# Mutating a minibinder against a bacterial four-helix bundle protein

Our target is a bacterial four-helix bundle protein.

Target sequence: MSERERLGEGARGRGGERAKERRGEGAKKGCEIVEKIRTNKELRVYQLSFEAGMSIYRLSKSFPKEEMYSLTDQIRRSSRSASGNIAEAFRKRKYTKSFISKLTDAEGEAAETQVWLDYALECGYIDKTDHSVLYDKYDHILSMIVNMSNNPSNCTI

Starting binder sequence: QSSQEEALIRIARRAFRRLIRRYKRHGGNDPELMEKIFRQFERILRRVGLPELYPAFVREFEKLS

In silico complex, binder last:
Amino acid sequence: MSERERLGEGARGRGGERAKERRGEGAKKGCEIVEKIRTNKELRVYQLSFEAGMSIYRLSKSFPKEEMYSLTDQIRRSSRSASGNIAEAFRKRKYTKSFISKLTDAEGEAAETQVWLDYALECGYIDKTDHSVLYDKYDHILSMIVNMSNNPSNCTI
Amino acid sequence: QSSQEEALIRIARRAFRRLIRRYKRHGGNDPELMEKIFRQFERILRRVGLPELYPAFVREFEKLS
Repeated sequence: MSERERLGEGARGRGGERAKERRGEGAKKGCEIVEKIRTNKELRVYQLSFEAGMSIYRLSKSFPKEEMYSLTDQIRRSSRSASGNIAEAFRKRKYTKSFISKLTDAEGEAAETQVWLDYALECGYIDKTDHSVLYDKYDHILSMIVNMSNNPSNCTI
Repeated sequence: QSSQEEALIRIARRAFRRLIRRYKRHGGNDPELMEKIFRQFERILRRVGLPELYPAFVREFEKLS
């Protein structure tokens, strides 16, 4: 269909419609690039938080049974809530205040998980190596969340 | 007991240093956000068993700001 219309190649003319389409295409292309960068960042922080939560789950399996409904429950809930709130924030990214609010919820859960890691270390349930690995991973997650909260740009096309 | 209390105070102080860092990294300009962050810290102190330290930490924070 359109291929035969293109046979008048040099004669199709470079009318105002092509110029308008090129300006519209340029704006759409710029918006798509911005959205892709944001989506990639969102994917990375979610993946990191999910992996950290799985590490918490595995680490906490060795906690004493007495902690099942206290420390173990608390650290598992906070670590899982961090990733869950990140996912929820991304669903709200068109609504900047809601986006930032949910990211702050995720930040709080990540920070709370670090508190429970400190607690587990003080109780002797984990060693310094395991503590440092996970504590630093949550520091990285926190840094990424704050950066996203401070740069909540949306593409409006 | 005294050793346990010292450990809990260390945990609380690290949480407070995290609060200060979070405040600074967000720029301290959004009162609603800052209120949420402080309520998260207060909940942490309650859960570690040191809720009575919250007013003292708030006063310490106010001297820094």

Every structure and every effect on binding here is a computed prediction, not a measurement.

## Gln4Arg + Arg22Trp + His26Arg

Once these mutations are made, the binder is predicted to grip far more loosely than our baseline, the starting design. In the baseline, Arg22 and His26 on the binder's first helix both engage the target's Glu107, while Gln4 has no steady partner. The mutant finds no reliable placement, so we cannot trace the damage.

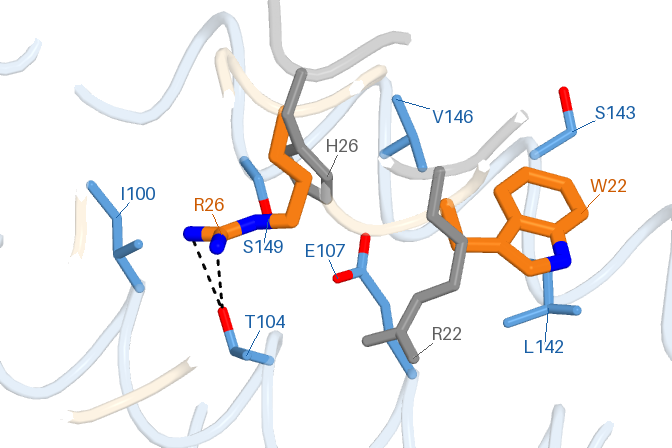
Arg22Trp + His26Arg near the target's Glu107 and Val146, with old side chains gray, new ones orange and target residues blue. Throughout, dashed lines are the polar contacts of just the one model drawn; a bond that most other predictions lack is treated as absent in the text.

## Arg22Trp + His26Arg

Predicted binding strength is far below the baseline's. Trp22 trades a salt bridge with the target's Glu107 for packing on its Leu142, Ser143 and Val146. Arg26 now pairs with Glu107 and hydrogen-bonds to the target's Thr104. Those contacts look reasonable, but perhaps they cannot replace Arg22's charge pairing.

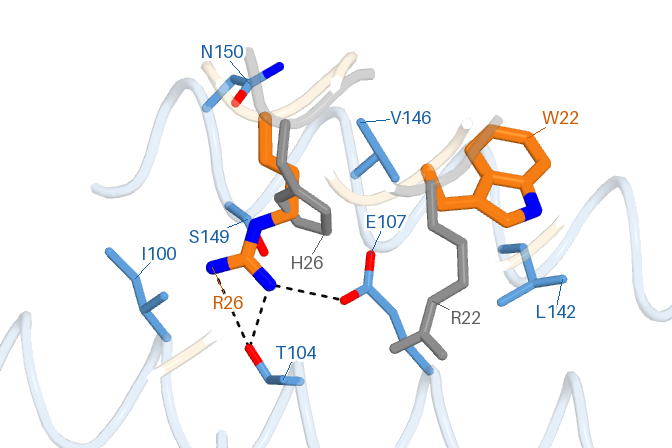
His26Arg + Arg22Trp beside the target's Thr104, Glu107, Leu142 and Val146.

## Ile11Val + Arg14Ser

With this pair in place, modelled binding falls. Val11 keeps isoleucine's packing partners, the target's Asp118, Tyr119 and Glu122. Ser14, however, loses the salt bridge to the target's Asp118 and the hydrogen bond to its Tyr135. Shrinking neighboring side chains together may leave this patch underfilled.

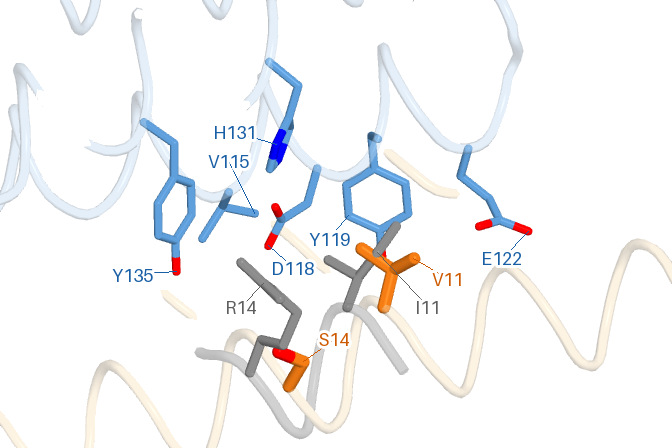
Ile11Val + Arg14Ser facing the target's Asp118, Tyr119, Glu122 and Tyr135.

## Arg22Glu + Gln40Leu

After these mutations, we expect a much looser grip. No dependable pose emerges, but the chemistry suggests why. Glu22 would put a negative charge beside the target's Glu107, and on the binder's second helix, Leu40 cannot make glutamine's hydrogen bond to the target's Thr104 backbone.

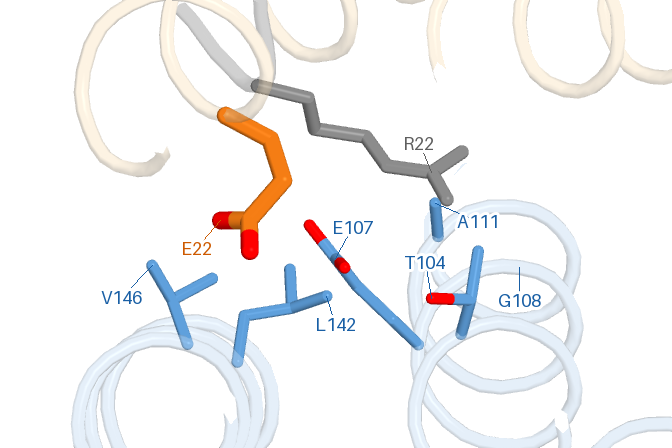
Arg22Glu laid onto the baseline pose, near the target's Glu107 and Leu142.

## Arg10Glu + Leu33Lys

This mutant's computed affinity is far lower than the baseline's. Reversing the charge at binder position 10 removes a salt bridge with the target's Glu122. Lys33 swaps leucine's packing on the target's Thr104 for a hydrogen bond to its Asn150, and the binder's Arg14 lets go of the target's Tyr135. Either mutation could be responsible.

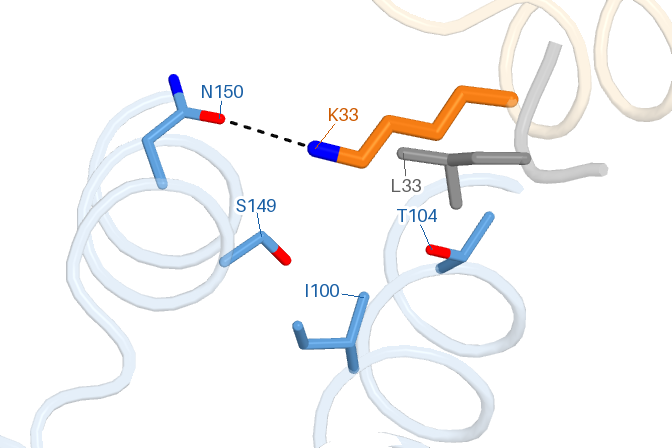
Leu33Lys near the target's Thr104 and Asn150.

## Ala7Ile + Arg22Trp + Lys36Arg

With these three, predicted binding drops sharply. In the baseline, the binder's Ala7 rests on the target's Glu122, and Lys36 bonds to the target's Ser101 and Asp105. Arginine keeps that charge but changes its geometry, while Trp22 removes a charge beside the target's Glu107. Without a trustworthy pose, we cannot separate the effects.

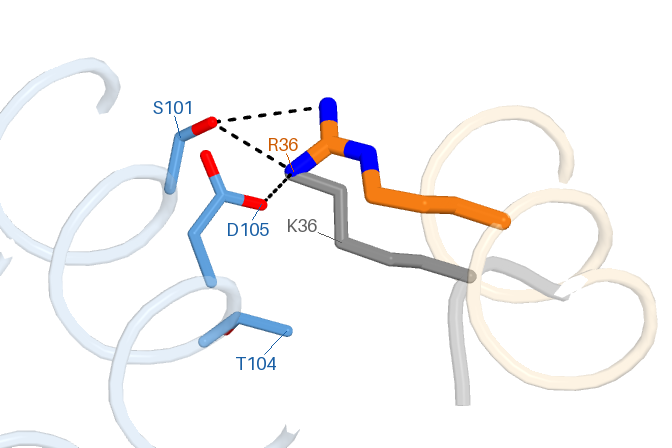
Lys36Arg beside the target's Ser101, Thr104 and Asp105.

## Arg10Met + Lys36Asn + Gln40Arg

Once these are made, the modelled grip is much weaker, and the placement is uncertain. Met10 and Asn36 are neutral, so neither can keep its predecessor's salt bridge, to the target's Glu122 and Asp105 respectively. Arg40 adds a charge where glutamine bonded to the target's backbone, apparently without making up the loss.

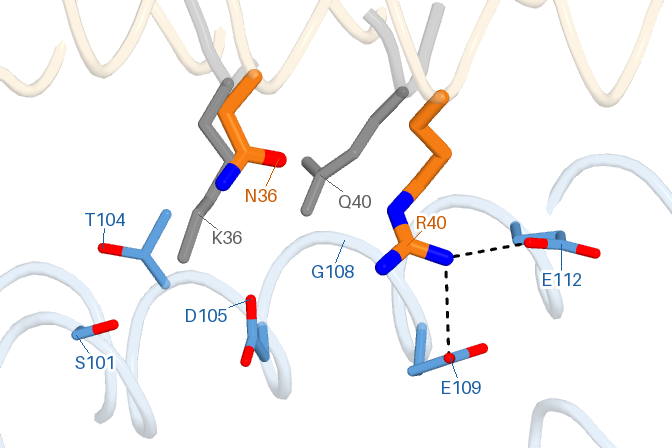
Gln40Arg + Lys36Asn near the target's Ser101, Thr104, Asp105 and Glu112.

## Arg22Phe + His26Arg

Binding strength is predicted to be far under the baseline's. Phe22 packs on the target's Glu107, Leu142 and Val146 but offers no charge, leaving the salt bridge to Arg26. Farther along, the binder's Ile11 moves from the target's Tyr119 and Glu122 toward its Val115. Again, an aromatic ring seems a poor trade for Arg22 in this setting.

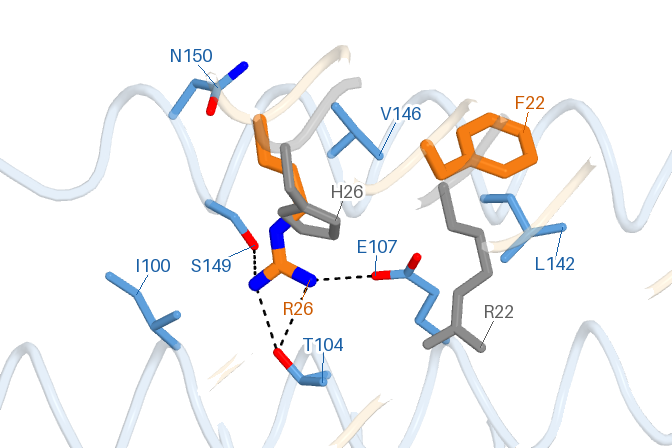
His26Arg + Arg22Phe facing the target's Thr104, Glu107, Leu142 and Val146.

## Arg25Lys + Leu33Ile + Ile37Glu

With these mutations, computed binding falls steeply, and no convincing pose remains. The binder's Arg25 had bonded to the target's Ser143 and Asn150, Leu33 had packed on its Thr104, and Ile37 had only grazed that threonine. Glu37 may bring an unwelcome charge toward an acidic surface, but that is a guess.

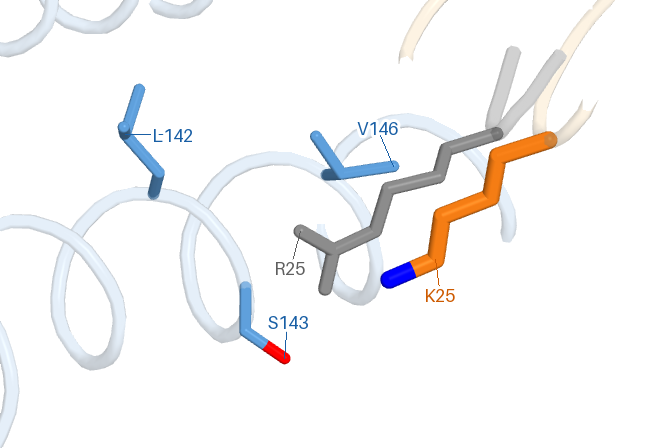
Arg25Lys laid onto the baseline pose, by the target's Leu142, Ser143 and Val146.

## Ala7Ile + Arg47Lys

Once this pair is introduced, the binder is predicted to grip more tightly than the baseline. Ile7 offers the target's Glu122 a larger packing surface than alanine. Lys47 keeps the salt bridge to the target's Glu112 and the packing on its Trp116, and now packs on Glu112 too, though the like-charged target Arg77 remains close. A snugger fit at either site could explain the gain. We carry both forward as our new baseline.

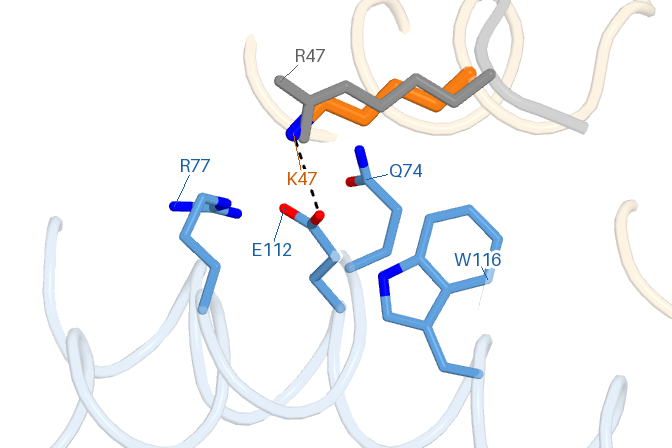
Arg47Lys among the target's Gln74, Arg77, Glu112 and Trp116.

## Arg14Asn + Arg21Lys + His26Arg

Predicted affinity is higher than the baseline's. Asn14 gives up the salt bridge to the target's Asp118 but keeps a hydrogen bond to its Tyr135. Binder position 21 has no steady contact before or after. Arg26 turns histidine's hydrogen bond with the target's Glu107 into a salt bridge, while the binder's Arg22 keeps its own and gains packing on the target's Leu142 and Val146.

So Arg26 may work well alongside Arg22, although this mutant does not isolate it. All three mutations join the baseline.

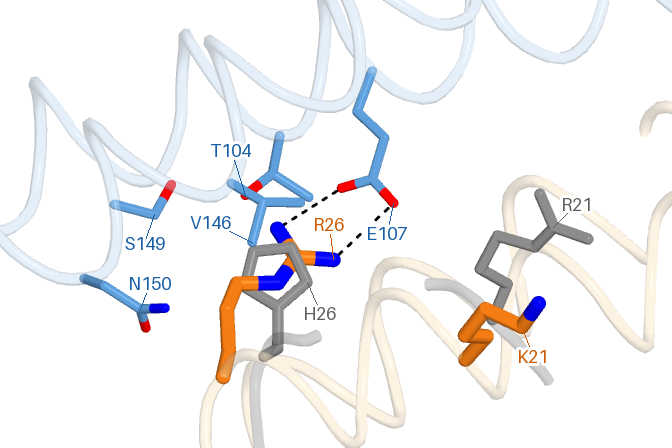
His26Arg + Arg21Lys, shown with the target's Thr104, Glu107 and Val146.

## Arg18Ile + Arg22Trp

With these in place, modelled binding stays about level. Ile18 exchanges a salt bridge to the target's Asp139 for packing on its Ala111, Gln114 and Val115, while staying against Tyr135. Trp22 this time hydrogen-bonds to the target's Glu107. The new contacts may offset the lost charges, so Arg22 is replaceable in some settings. We keep the baseline.

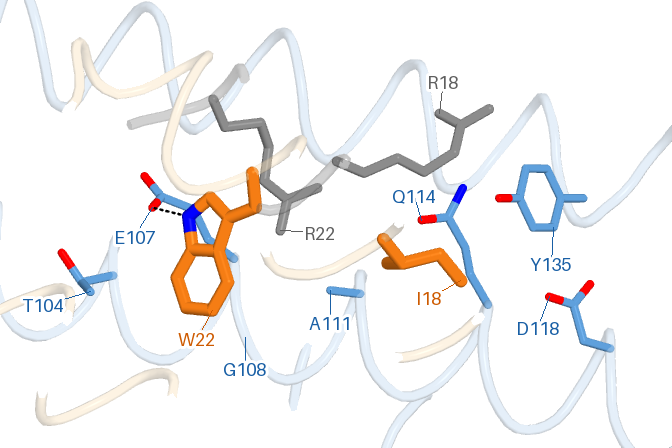
Arg22Trp + Arg18Ile beside the target's Glu107, Ala111, Gln114 and Tyr135.

## Ala15Pro + Arg18Gln

After these mutations, the expected grip is far looser. The binder's Ala15 only brushed the target's Val115; Pro15 packs on its Ala111, but proline tends to distort a helix. Gln18 loses the target's Tyr135 and Asp139 with nothing steady in return. The binder shifts position, plausibly for both reasons.

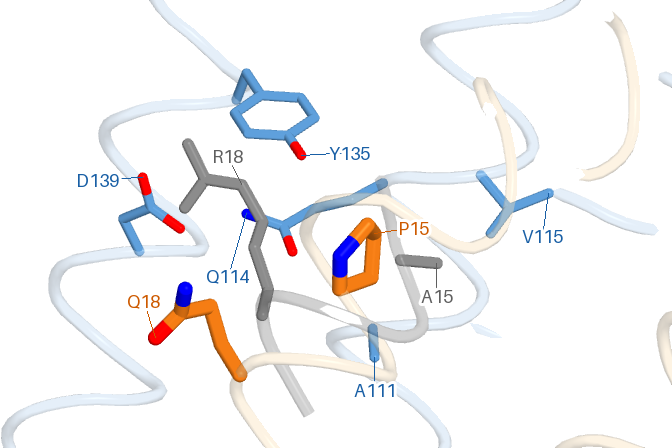
Ala15Pro + Arg18Gln near the target's Ala111, Val115, Tyr135 and Asp139.

## Gln4Arg + Asn14Arg

Computed binding strength is roughly level with the baseline, which we retain. Arg4, like glutamine, just skims the target's Tyr119. Arg14 restores the salt bridge to the target's Asp118 and packs on its Tyr135. That suggests this bridge is optional, and that Asn14 was not the main source of the earlier gain.

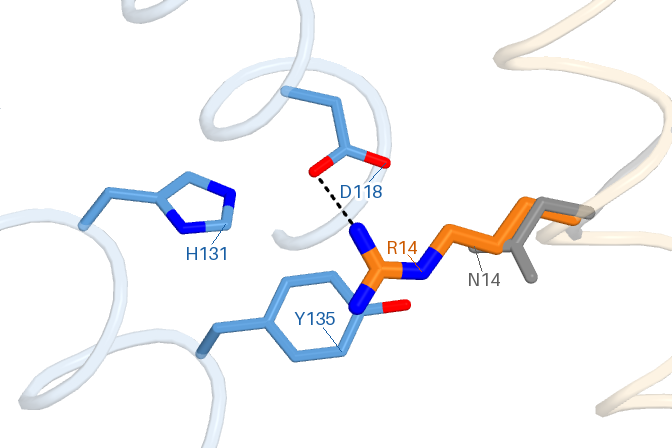
Asn14Arg beside the target's Asp118, His131 and Tyr135.

## Arg22His + Ile37Lys + Ile44His

With these three, predicted binding plunges, leaving no credible pose to inspect. His22 is shorter than arginine and mostly neutral, a poorer partner for the target's Glu107. Lys37 adds charge at the interface's edge, and His44 puts a polar ring where isoleucine packed on the target's Glu112 and Val115. Any could contribute.

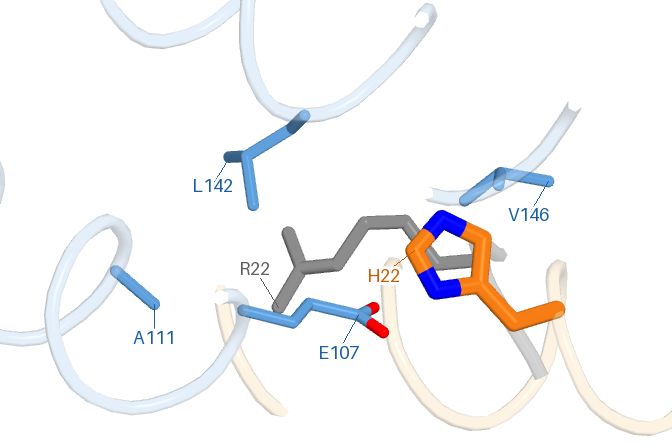
Arg22His near the target's Glu107, Ala111, Leu142 and Val146.

## Ile44Glu + Lys47Arg

Once these are made, the binder is predicted to hold far more loosely, with no settled pose. Arg47 replaces a lysine that bonded to the target's Gln74 and Glu112, but the starting design accommodated arginine here. Suspicion therefore falls on Glu44, which would replace hydrophobic packing with a negative charge next to the target's Glu112.

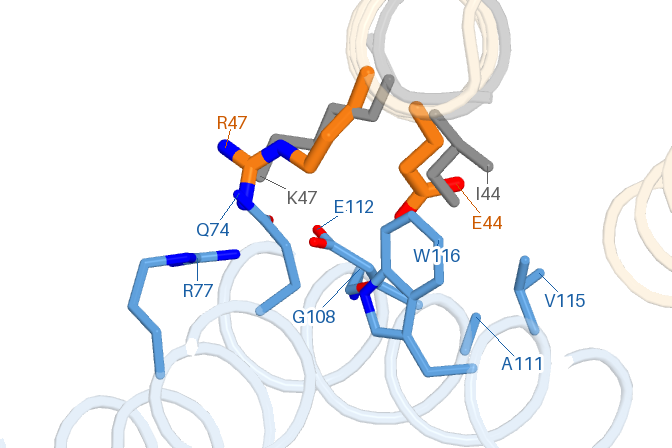
Lys47Arg + Ile44Glu laid onto the baseline pose, by the target's Glu112, Val115 and Trp116.

## Ile7Val + Arg22Gln + Lys36Phe

Modelled affinity is far below the baseline's. Val7 trims the side chain lying on the target's Glu122, while Gln22 and Phe36 remove the charges paired with its Glu107 and Asp105. Those lost salt bridges are a likely cause, though the pose is too uncertain to tell.

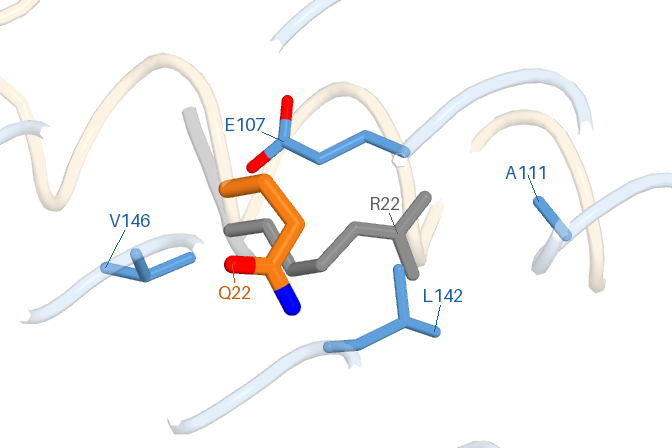
Arg22Gln near the target's Glu107, Leu142 and Val146.

## What this target wants

Our best design carries Ala7Ile + Arg14Asn + Arg21Lys + His26Arg + Arg47Lys. It has a confidently modelled interface and is predicted to bind better than the start.

Final binder sequence: QSSQEEILIRIARNAFRRLIKRYKRRGGNDPELMEKIFRQFERILRKVGLPELYPAFVREFEKLS

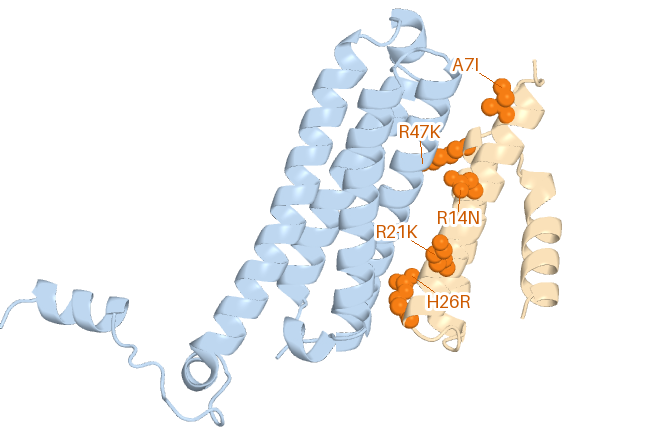
The final complex, with the target pale blue, the binder pale orange and the mutated side chains as orange spheres.

The predictions favor positive side chains facing the target's acids. On the binder's first helix, Arg22 and Arg26 share the target's Glu107 and pack on its Val146, while Arg18 meets its Asp139. On the second, Lys36 pairs with the target's Asp105 and Lys47 with its Glu112.

They also favor hydrophobic packing, with binder Ile7, Leu8 and Ile11 along the target's Val115 to Glu122, Leu33 on its Thr104, and Ile44 and Val48 over its Val115 and Trp116. Binder position 14 accepts asparagine or arginine, either one hydrogen-bonding to the target's Tyr135.

Because the mutations came in groups, the cautions are tentative. The predictions argue against acids at binder positions 10, 22, 37 and 44, proline within the first helix, and replacing Lys36. They favor keeping Arg22, whose replacement broke even only as tryptophan alongside Ile18.